Engineer: A binder must offer a protein surface better company than water, for its oily and polar groups alike. Here that surface is a largely helical site on the flagellar export chaperone FliS from Hyphomicrobiales.

The target is: MFYEQARRSYENQETNFVEQTEDQHEIVRLILKELRKHLTIIVSDREIELSEQARHYSKAFTALHLLLSSIDTEKGGEISENLVTLYLYIQQQLIDGRTREEFTGDKNIVNIVADLLEAWENIR

The starting antibody Fv is: VH: QVQLVQSGAEVKKPGASVKVSCKASGYLFLLFAANWVRQAPGQGLEWMGEIDFSRGNTYYDEKFQGRVTMTRDTSISTAYMELSRLRSDDTAVYYCARSWKYIPLGFQYWGQGTTVTVSS VL: DIQMTQSPSFLSASVGDRVTITCRASQSISSYLAWYQQKPEKAPKRLIYKASTLQSGVPSRFSGSGSGTEFTLTISSLQPEDFATYYCQQDESYPYTFGQGTKLEIK

Predicted starting complex, target first:
Amino acid sequence: MFYEQARRSYENQETNFVEQTEDQHEIVRLILKELRKHLTIIVSDREIELSEQARHYSKAFTALHLLLSSIDTEKGGEISENLVTLYLYIQQQLIDGRTREEFTGDKNIVNIVADLLEAWENIR
Amino acid sequence: QVQLVQSGAEVKKPGASVKVSCKASGYLFLLFAANWVRQAPGQGLEWMGEIDFSRGNTYYDEKFQGRVTMTRDTSISTAYMELSRLRSDDTAVYYCARSWKYIPLGFQYWGQGTTVTVSS
Amino acid sequence: DIQMTQSPSFLSASVGDRVTITCRASQSISSYLAWYQQKPEKAPKRLIYKASTLQSGVPSRFSGSGSGTEFTLTISSLQPEDFATYYCQQDESYPYTFGQGTKLEIK
């Protein structure tokens, strides 16, 4: 539900430049918060049902897809290259670390998103 | 365009301390760490330690534990390495290098190096 | 500490030669290995990271391979600008140790 709303808002960016810029920054911030939420559950030691595990992975992959889709690699320079590097790293850790029982990838992916959220506020 | 600019050459006597600075440019510096690597004349590369920009957490190679202090000032995107109780075998070029804090991709960006000479 | 051992320590070769430098880790580092080129009085330059990924802007004659404990840097056809010292480095765990270096000289 949340990701569908964010996707629609992102795809319908026909507003004026000021409103569009503020909406994009807020949309990315919200997606990063959702990503952090689901990653936190994925890397935890808590036992969760397989159907709930699958939901959290699905939400995390959707968030990463939206974040990657938002990047203009031709115009973005170093900041875009850095964001792609981060998002692809997190994505690969989710792919490689997923098991039926527990996440075996780099648990610092939560810290990556937390630090990115802090840095994102300074880009405004 | 990422640049790491280090402070100038230093000449020190045994027993003194030296503090080398490394100013980093670029975006998202909170996601990176500064690494310090030294190279004695005619010798190989020797990793000394790491400090992350966001929290200032440090890891020192055991060889330098007790003599090295790494700090940073996020307001000017600058890392510092201080080496105390200098000996003649601390004569080397000291490099700073930037790594990702959490992603092991080696060191893409290096400073120009700072020559420290320790002589009596 | 993970010890990194390069071989050979010195290599003499001619322009156009294919050369291979190896790096062995004292324990598994998965694929967390980088290769650097260093010319006299210059900072090292990253050529390869994650064992086999070529840095953007590095000529395709450079390639890396390996995983676990054994890694190889290959230069397929030496050019005059390739005569330098080469280092491997692991970044799987602290301390991030370097190999002792391989000096590649003109024959």

Analyst: Every structure here is modeled, and every verdict on binding is a prediction drawn from that model, not a measurement. H: and L: mark the binder's heavy and light chains, each numbered sequentially, and target residues have no prefix. Each step is compared with the template, the best design so far.

Engineer: What does H:S54K do in CDR-H2? The starting design has no reliable pose, so the serine's contacts are unknown.

Analyst: It is predicted to improve binding and becomes the template. The lysine lies against D115 and forms salt bridges with D115 and E118, so its reach and positive charge probably suit this acidic pair.

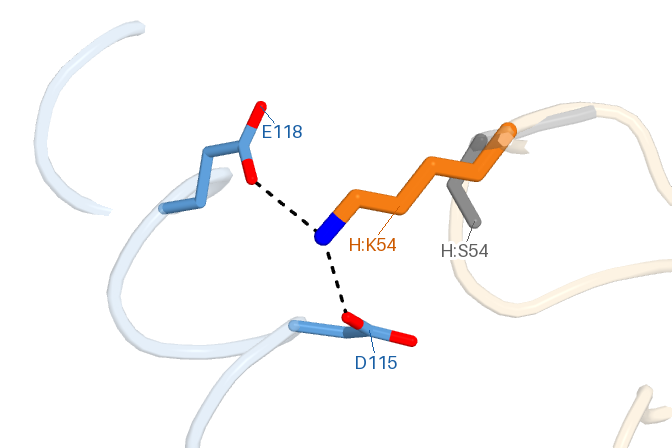
H:S54K beside D115 and E118, with the old side chain gray, the new one orange and target residues blue. Throughout, dashed lines are the polar contacts of just the one model drawn; the text follows the consensus of the predictions, so the two can differ.

Engineer: In CDR-H3, H:Y102 rests against N108, N111 and I112. What about H:Y102R?

Analyst: Computed binding goes down sharply, and the tyrosine stays. No dependable pose emerges, but arginine may be a poor substitute for the ring's broad packing surface.

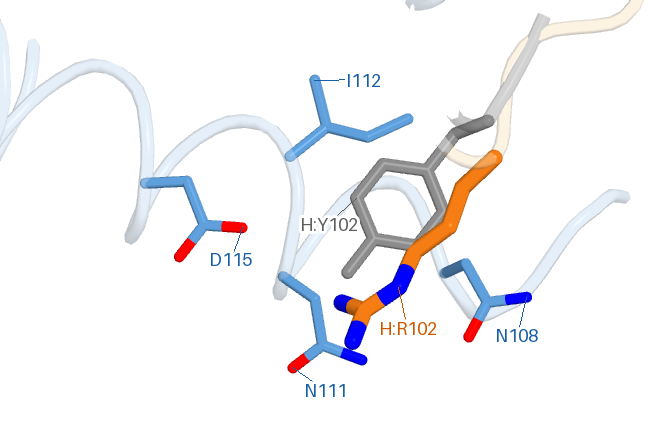
H:Y102R with target residues N108, N111, I112 and D115.

Engineer: H:Y27 in CDR-H1 touches I79 and has a backbone hydrogen bond to E78. How does H:Y27R fare?

Analyst: It underperforms badly in silico and is dropped. Its placement is uncertain, though nonpolar I79 plausibly prefers a ring to a charge.

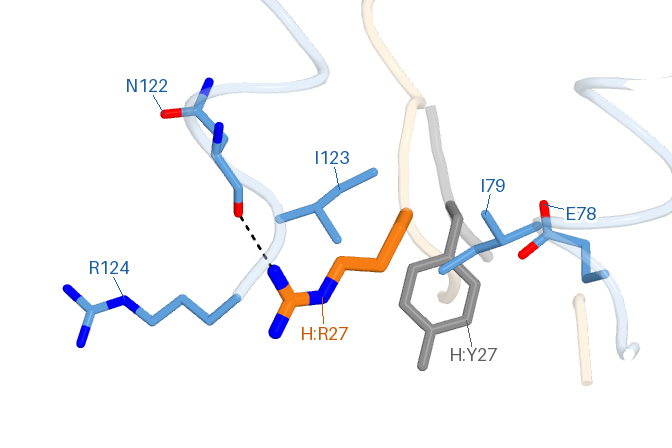
H:Y27R with target residues E78, I79, N122, I123 and R124.

Engineer: H:R55E reverses a CDR-H2 charge that forms a salt bridge with D115. What follows?

Analyst: The change is predicted to strengthen binding and is carried forward. The glutamate makes no lasting target contact, so the contacts do not explain the gain.

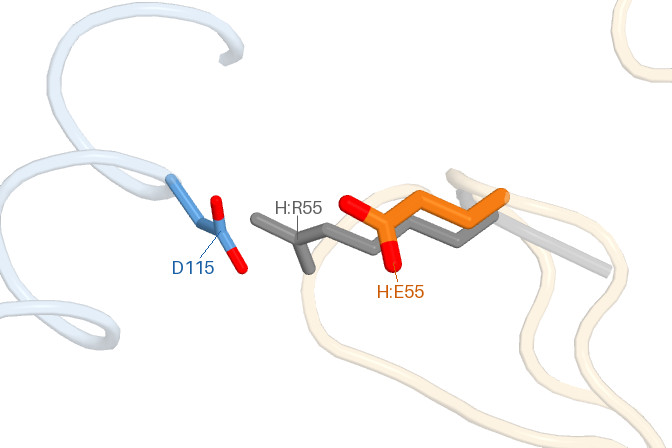
H:R55E with target residue D115.

Engineer: On this template, H:Y102 still meets N108, N111 and I112. What does H:Y102R do here?

Analyst: It is predicted to impair binding severely and is discarded. Again there is no trustworthy pose, so H:E55 does not appear to make the ring dispensable.

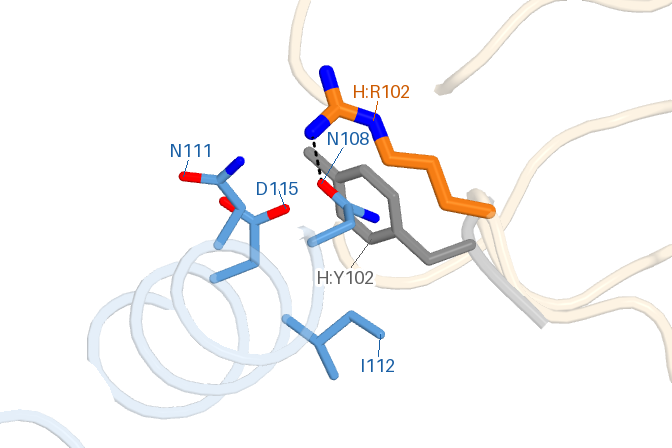
H:Y102R shown with N108, N111, I112 and D115.

Engineer: H:W100 in CDR-H3 lies across N82, T85 and L86. And with H:W100H?

Analyst: Computed binding goes down steeply, so tryptophan remains. The variant cannot be placed reliably. Histidine is smaller and more polar, and probably covers L86 poorly.

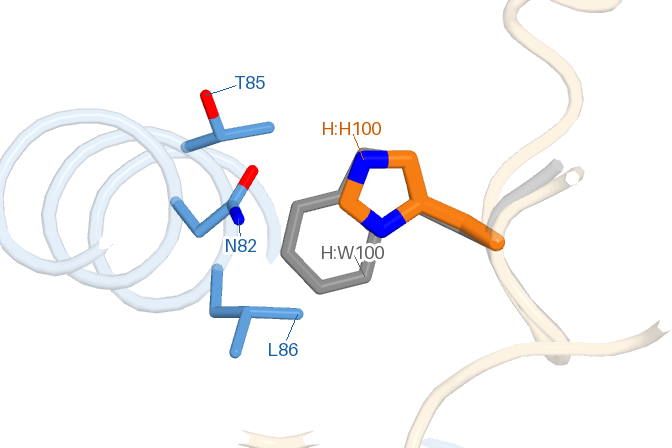
H:W100H with target residues N82, T85 and L86.

Engineer: H:Y102T puts a small, neutral residue where tyrosine contacts N108, N111 and I112. How does it compare?

Analyst: It greatly underperforms the template in silico and is set aside. No clear pose results. Since threonine is uncharged, losing the ring is a likelier shared cause than arginine's charge alone.

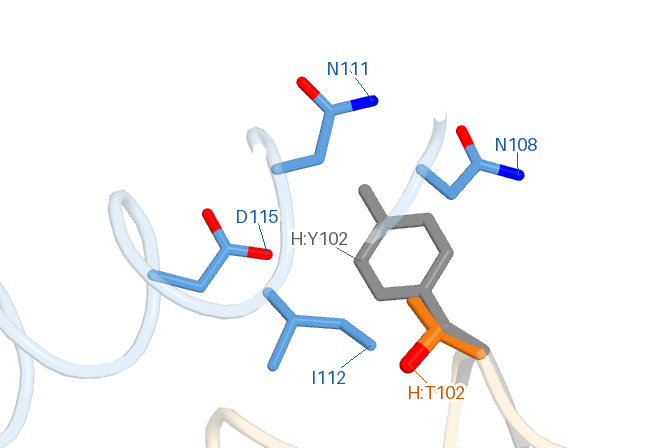
H:Y102T laid onto the template's pose, with N108, N111, I112 and D115.

Engineer: Next door, H:I103 nestles against L86, Y89 and I112. What happens with H:I103Y?

Analyst: It is predicted to destabilize the complex substantially, and isoleucine stays. The pose is unresolved, but a longer, hydroxyl-tipped ring may not fit where a compact, branched side chain does.

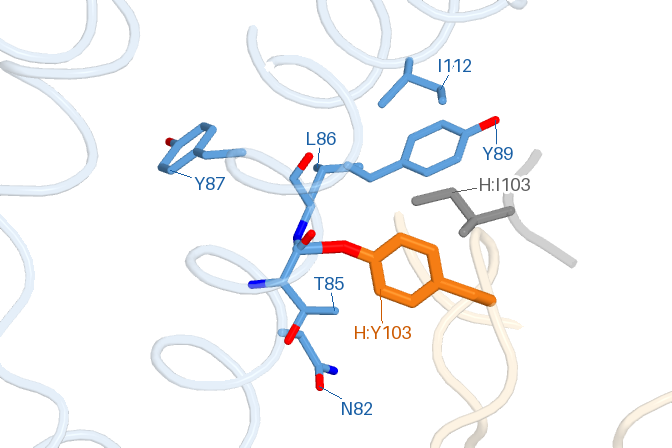
H:I103Y with N82, T85, L86, Y87, Y89 and I112.

Engineer: One step pairs H:G26Y with H:Y27K in CDR-H1. The glycine grazes E78, while H:Y27 has its backbone bond to E78 and its contact with I79. The result?

Analyst: Together they are predicted to weaken binding greatly, and neither is kept. H:Y26 still only brushes E78, and H:K27 touches I79 without the hydrogen bond. That fits a preference for tyrosine at H:27, though neither change is isolated.

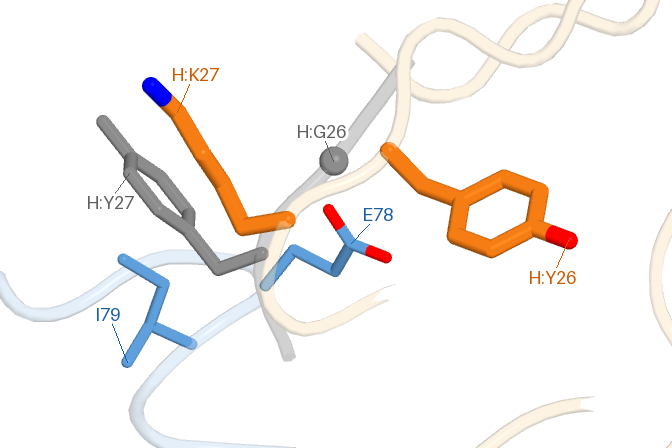
H:G26Y and H:Y27K with target residues E78 and I79.

Engineer: H:P104 in CDR-H3 has no persistent target contact. What does H:P104K do?

Analyst: Computed binding goes up, giving a new template. The lysine finds no steady partner either, but H:Y27 gains contact with I123. Removing proline's backbone constraint may let the loops settle differently.

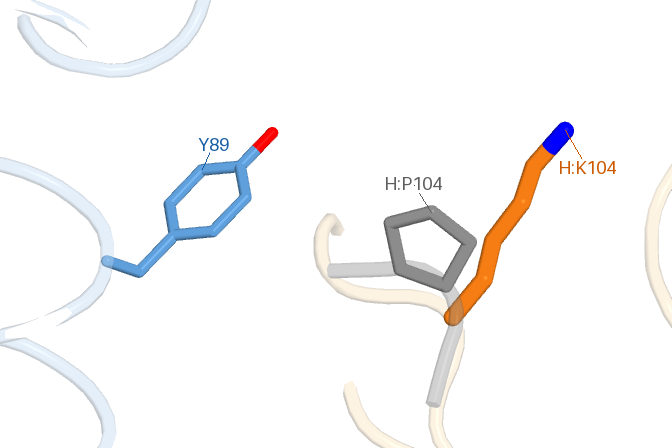
H:P104K with target residue Y89.

Engineer: What about H:F29I with H:W100F? H:F29 in CDR-H1 has no regular hold on the target, while the tryptophan covers N82, T85 and L86.

Analyst: The pair outperforms the template in silico, and both changes are kept. H:I29 also lacks a steady contact, H:F100 covers the same residues as tryptophan, and H:I103 picks up the L86 contact seen in an earlier template. Phenylalanine plausibly supplies the nonpolar ring that histidine does not, but the credit cannot be divided.

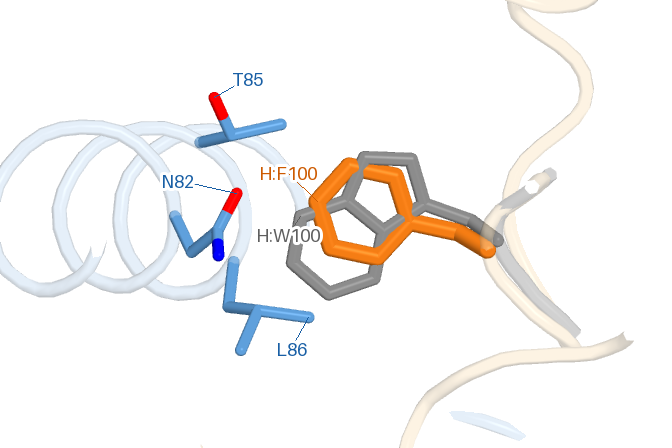
H:W100F with target residues N82, T85 and L86.

Engineer: Now H:E55G comes with H:Y102R. The glutamate has no stable target partner, and the tyrosine sits against N108, N111 and I112. How does that go?

Analyst: Computed binding goes down heavily, so the template stands. H:R102 keeps those contacts, hydrogen-bonds to N108 and lies against D115 in a salt bridge. H:K101 also bridges to D115, and H:L28 reaches W120. However, packing is lost between H:L31 and I112 and between H:K54 and D115, which may outweigh the additions.

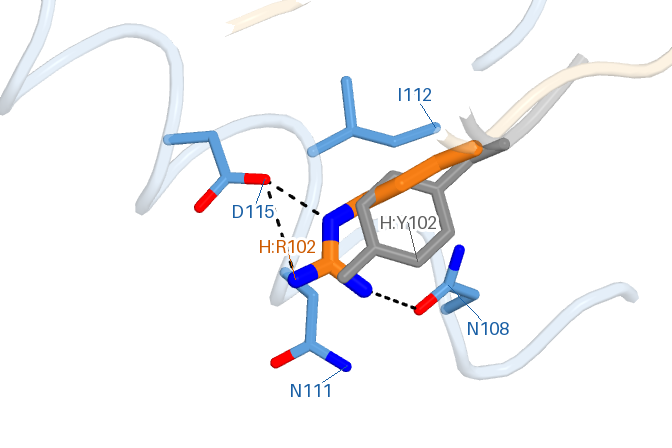
H:Y102R alongside N108, N111, I112 and D115.

Engineer: And H:Y102R alone, starting from those same tyrosine contacts?

Analyst: It underperforms in silico, plainly though less severely, and is not kept. The arginine makes the same contacts as in the paired step, and H:L31 and H:K54 lose the same packing. Its polar bonds apparently do not repay the loss of the ring. The comparison also suggests that H:E55G adds its own cost alongside the arginine.

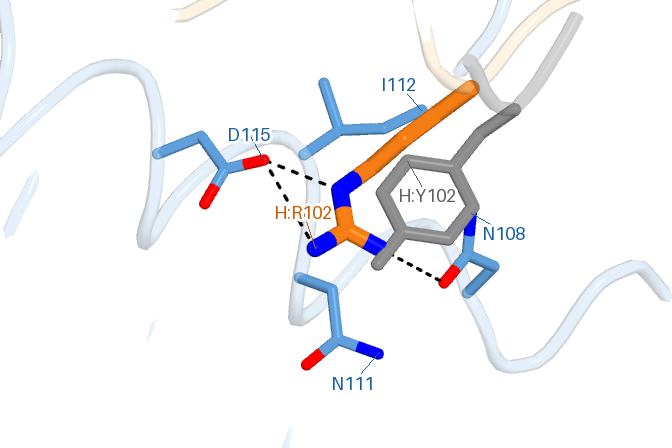
H:Y102R near N108, N111, I112 and D115.

Engineer: In CDR-H1, H:L28 contacts I79, L83, L116 and I123, and H:L30 contacts E118 and A119. What of H:L28I with H:L30F?

Analyst: They are predicted to destabilize the complex markedly, and both leucines stay. H:I28 retains only L116, and H:F30 only E118. H:Y102 gains a hydrogen bond to D115, but H:L31 loses I112. Both replacements are hydrophobic, so shape is the likely problem, though either could be responsible.

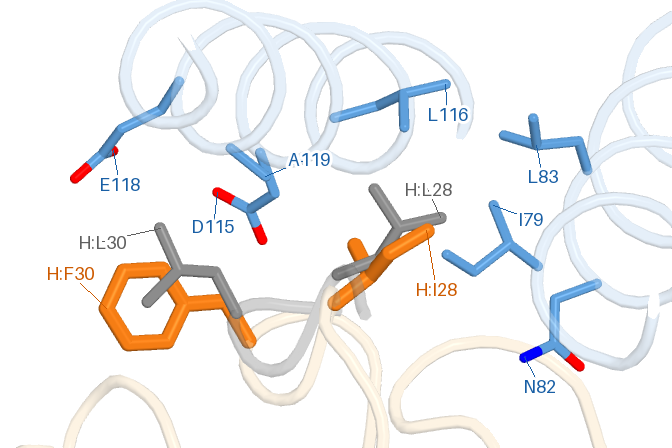
H:L28I and H:L30F with I79, L83, L116, E118 and A119 among the target residues drawn.

Engineer: Which design is best overall?

Analyst: The one carrying H:F29I, H:S54K, H:R55E, H:W100F and H:P104K. It far outperforms the start in silico and has a confidently modeled interface.

Its sequence is: VH: QVQLVQSGAEVKKPGASVKVSCKASGYLILLFAANWVRQAPGQGLEWMGEIDFKEGNTYYDEKFQGRVTMTRDTSISTAYMELSRLRSDDTAVYYCARSFKYIKLGFQYWGQGTTVTVSS VL: DIQMTQSPSFLSASVGDRVTITCRASQSISSYLAWYQQKPEKAPKRLIYKASTLQSGVPSRFSGSGSGTEFTLTISSLQPEDFATYYCQQDESYPYTFGQGTKLEIK

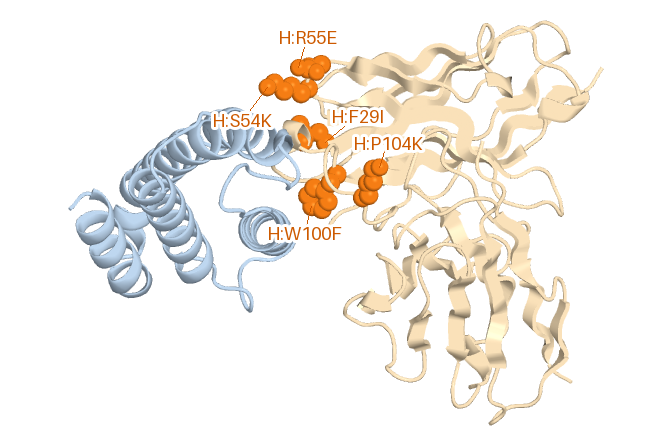
The whole final complex, with the target pale blue, the binder pale orange and side chains that differ from the start as orange spheres.

Engineer: So what does this target want from a binder?

Analyst: The predictions favor a closely fitted hydrophobic center, supplied here by the heavy chain. H:L28 and H:L31 together cover I79, L83, L86, I112, L116 and I123, flanked by H:L30 on E118 and A119 and H:F32 on N82. They also favor tyrosines at H:27 and H:102, a nonpolar ring at H:100 and compact isoleucine at H:103.

Around that center, the target's acids find modeled partners: H:K54 pairs with D115 and E118, H:R98 pairs with E78, and H:Y109 hydrogen-bonds to E81. H:E55 and H:K104 are favored despite lacking steady contacts.

The predictions argue against trading the tyrosines for charged or small residues, even for a new salt bridge. They also disfavor histidine at H:100, tyrosine at H:103 and reshaping H:L28 and H:L30 together.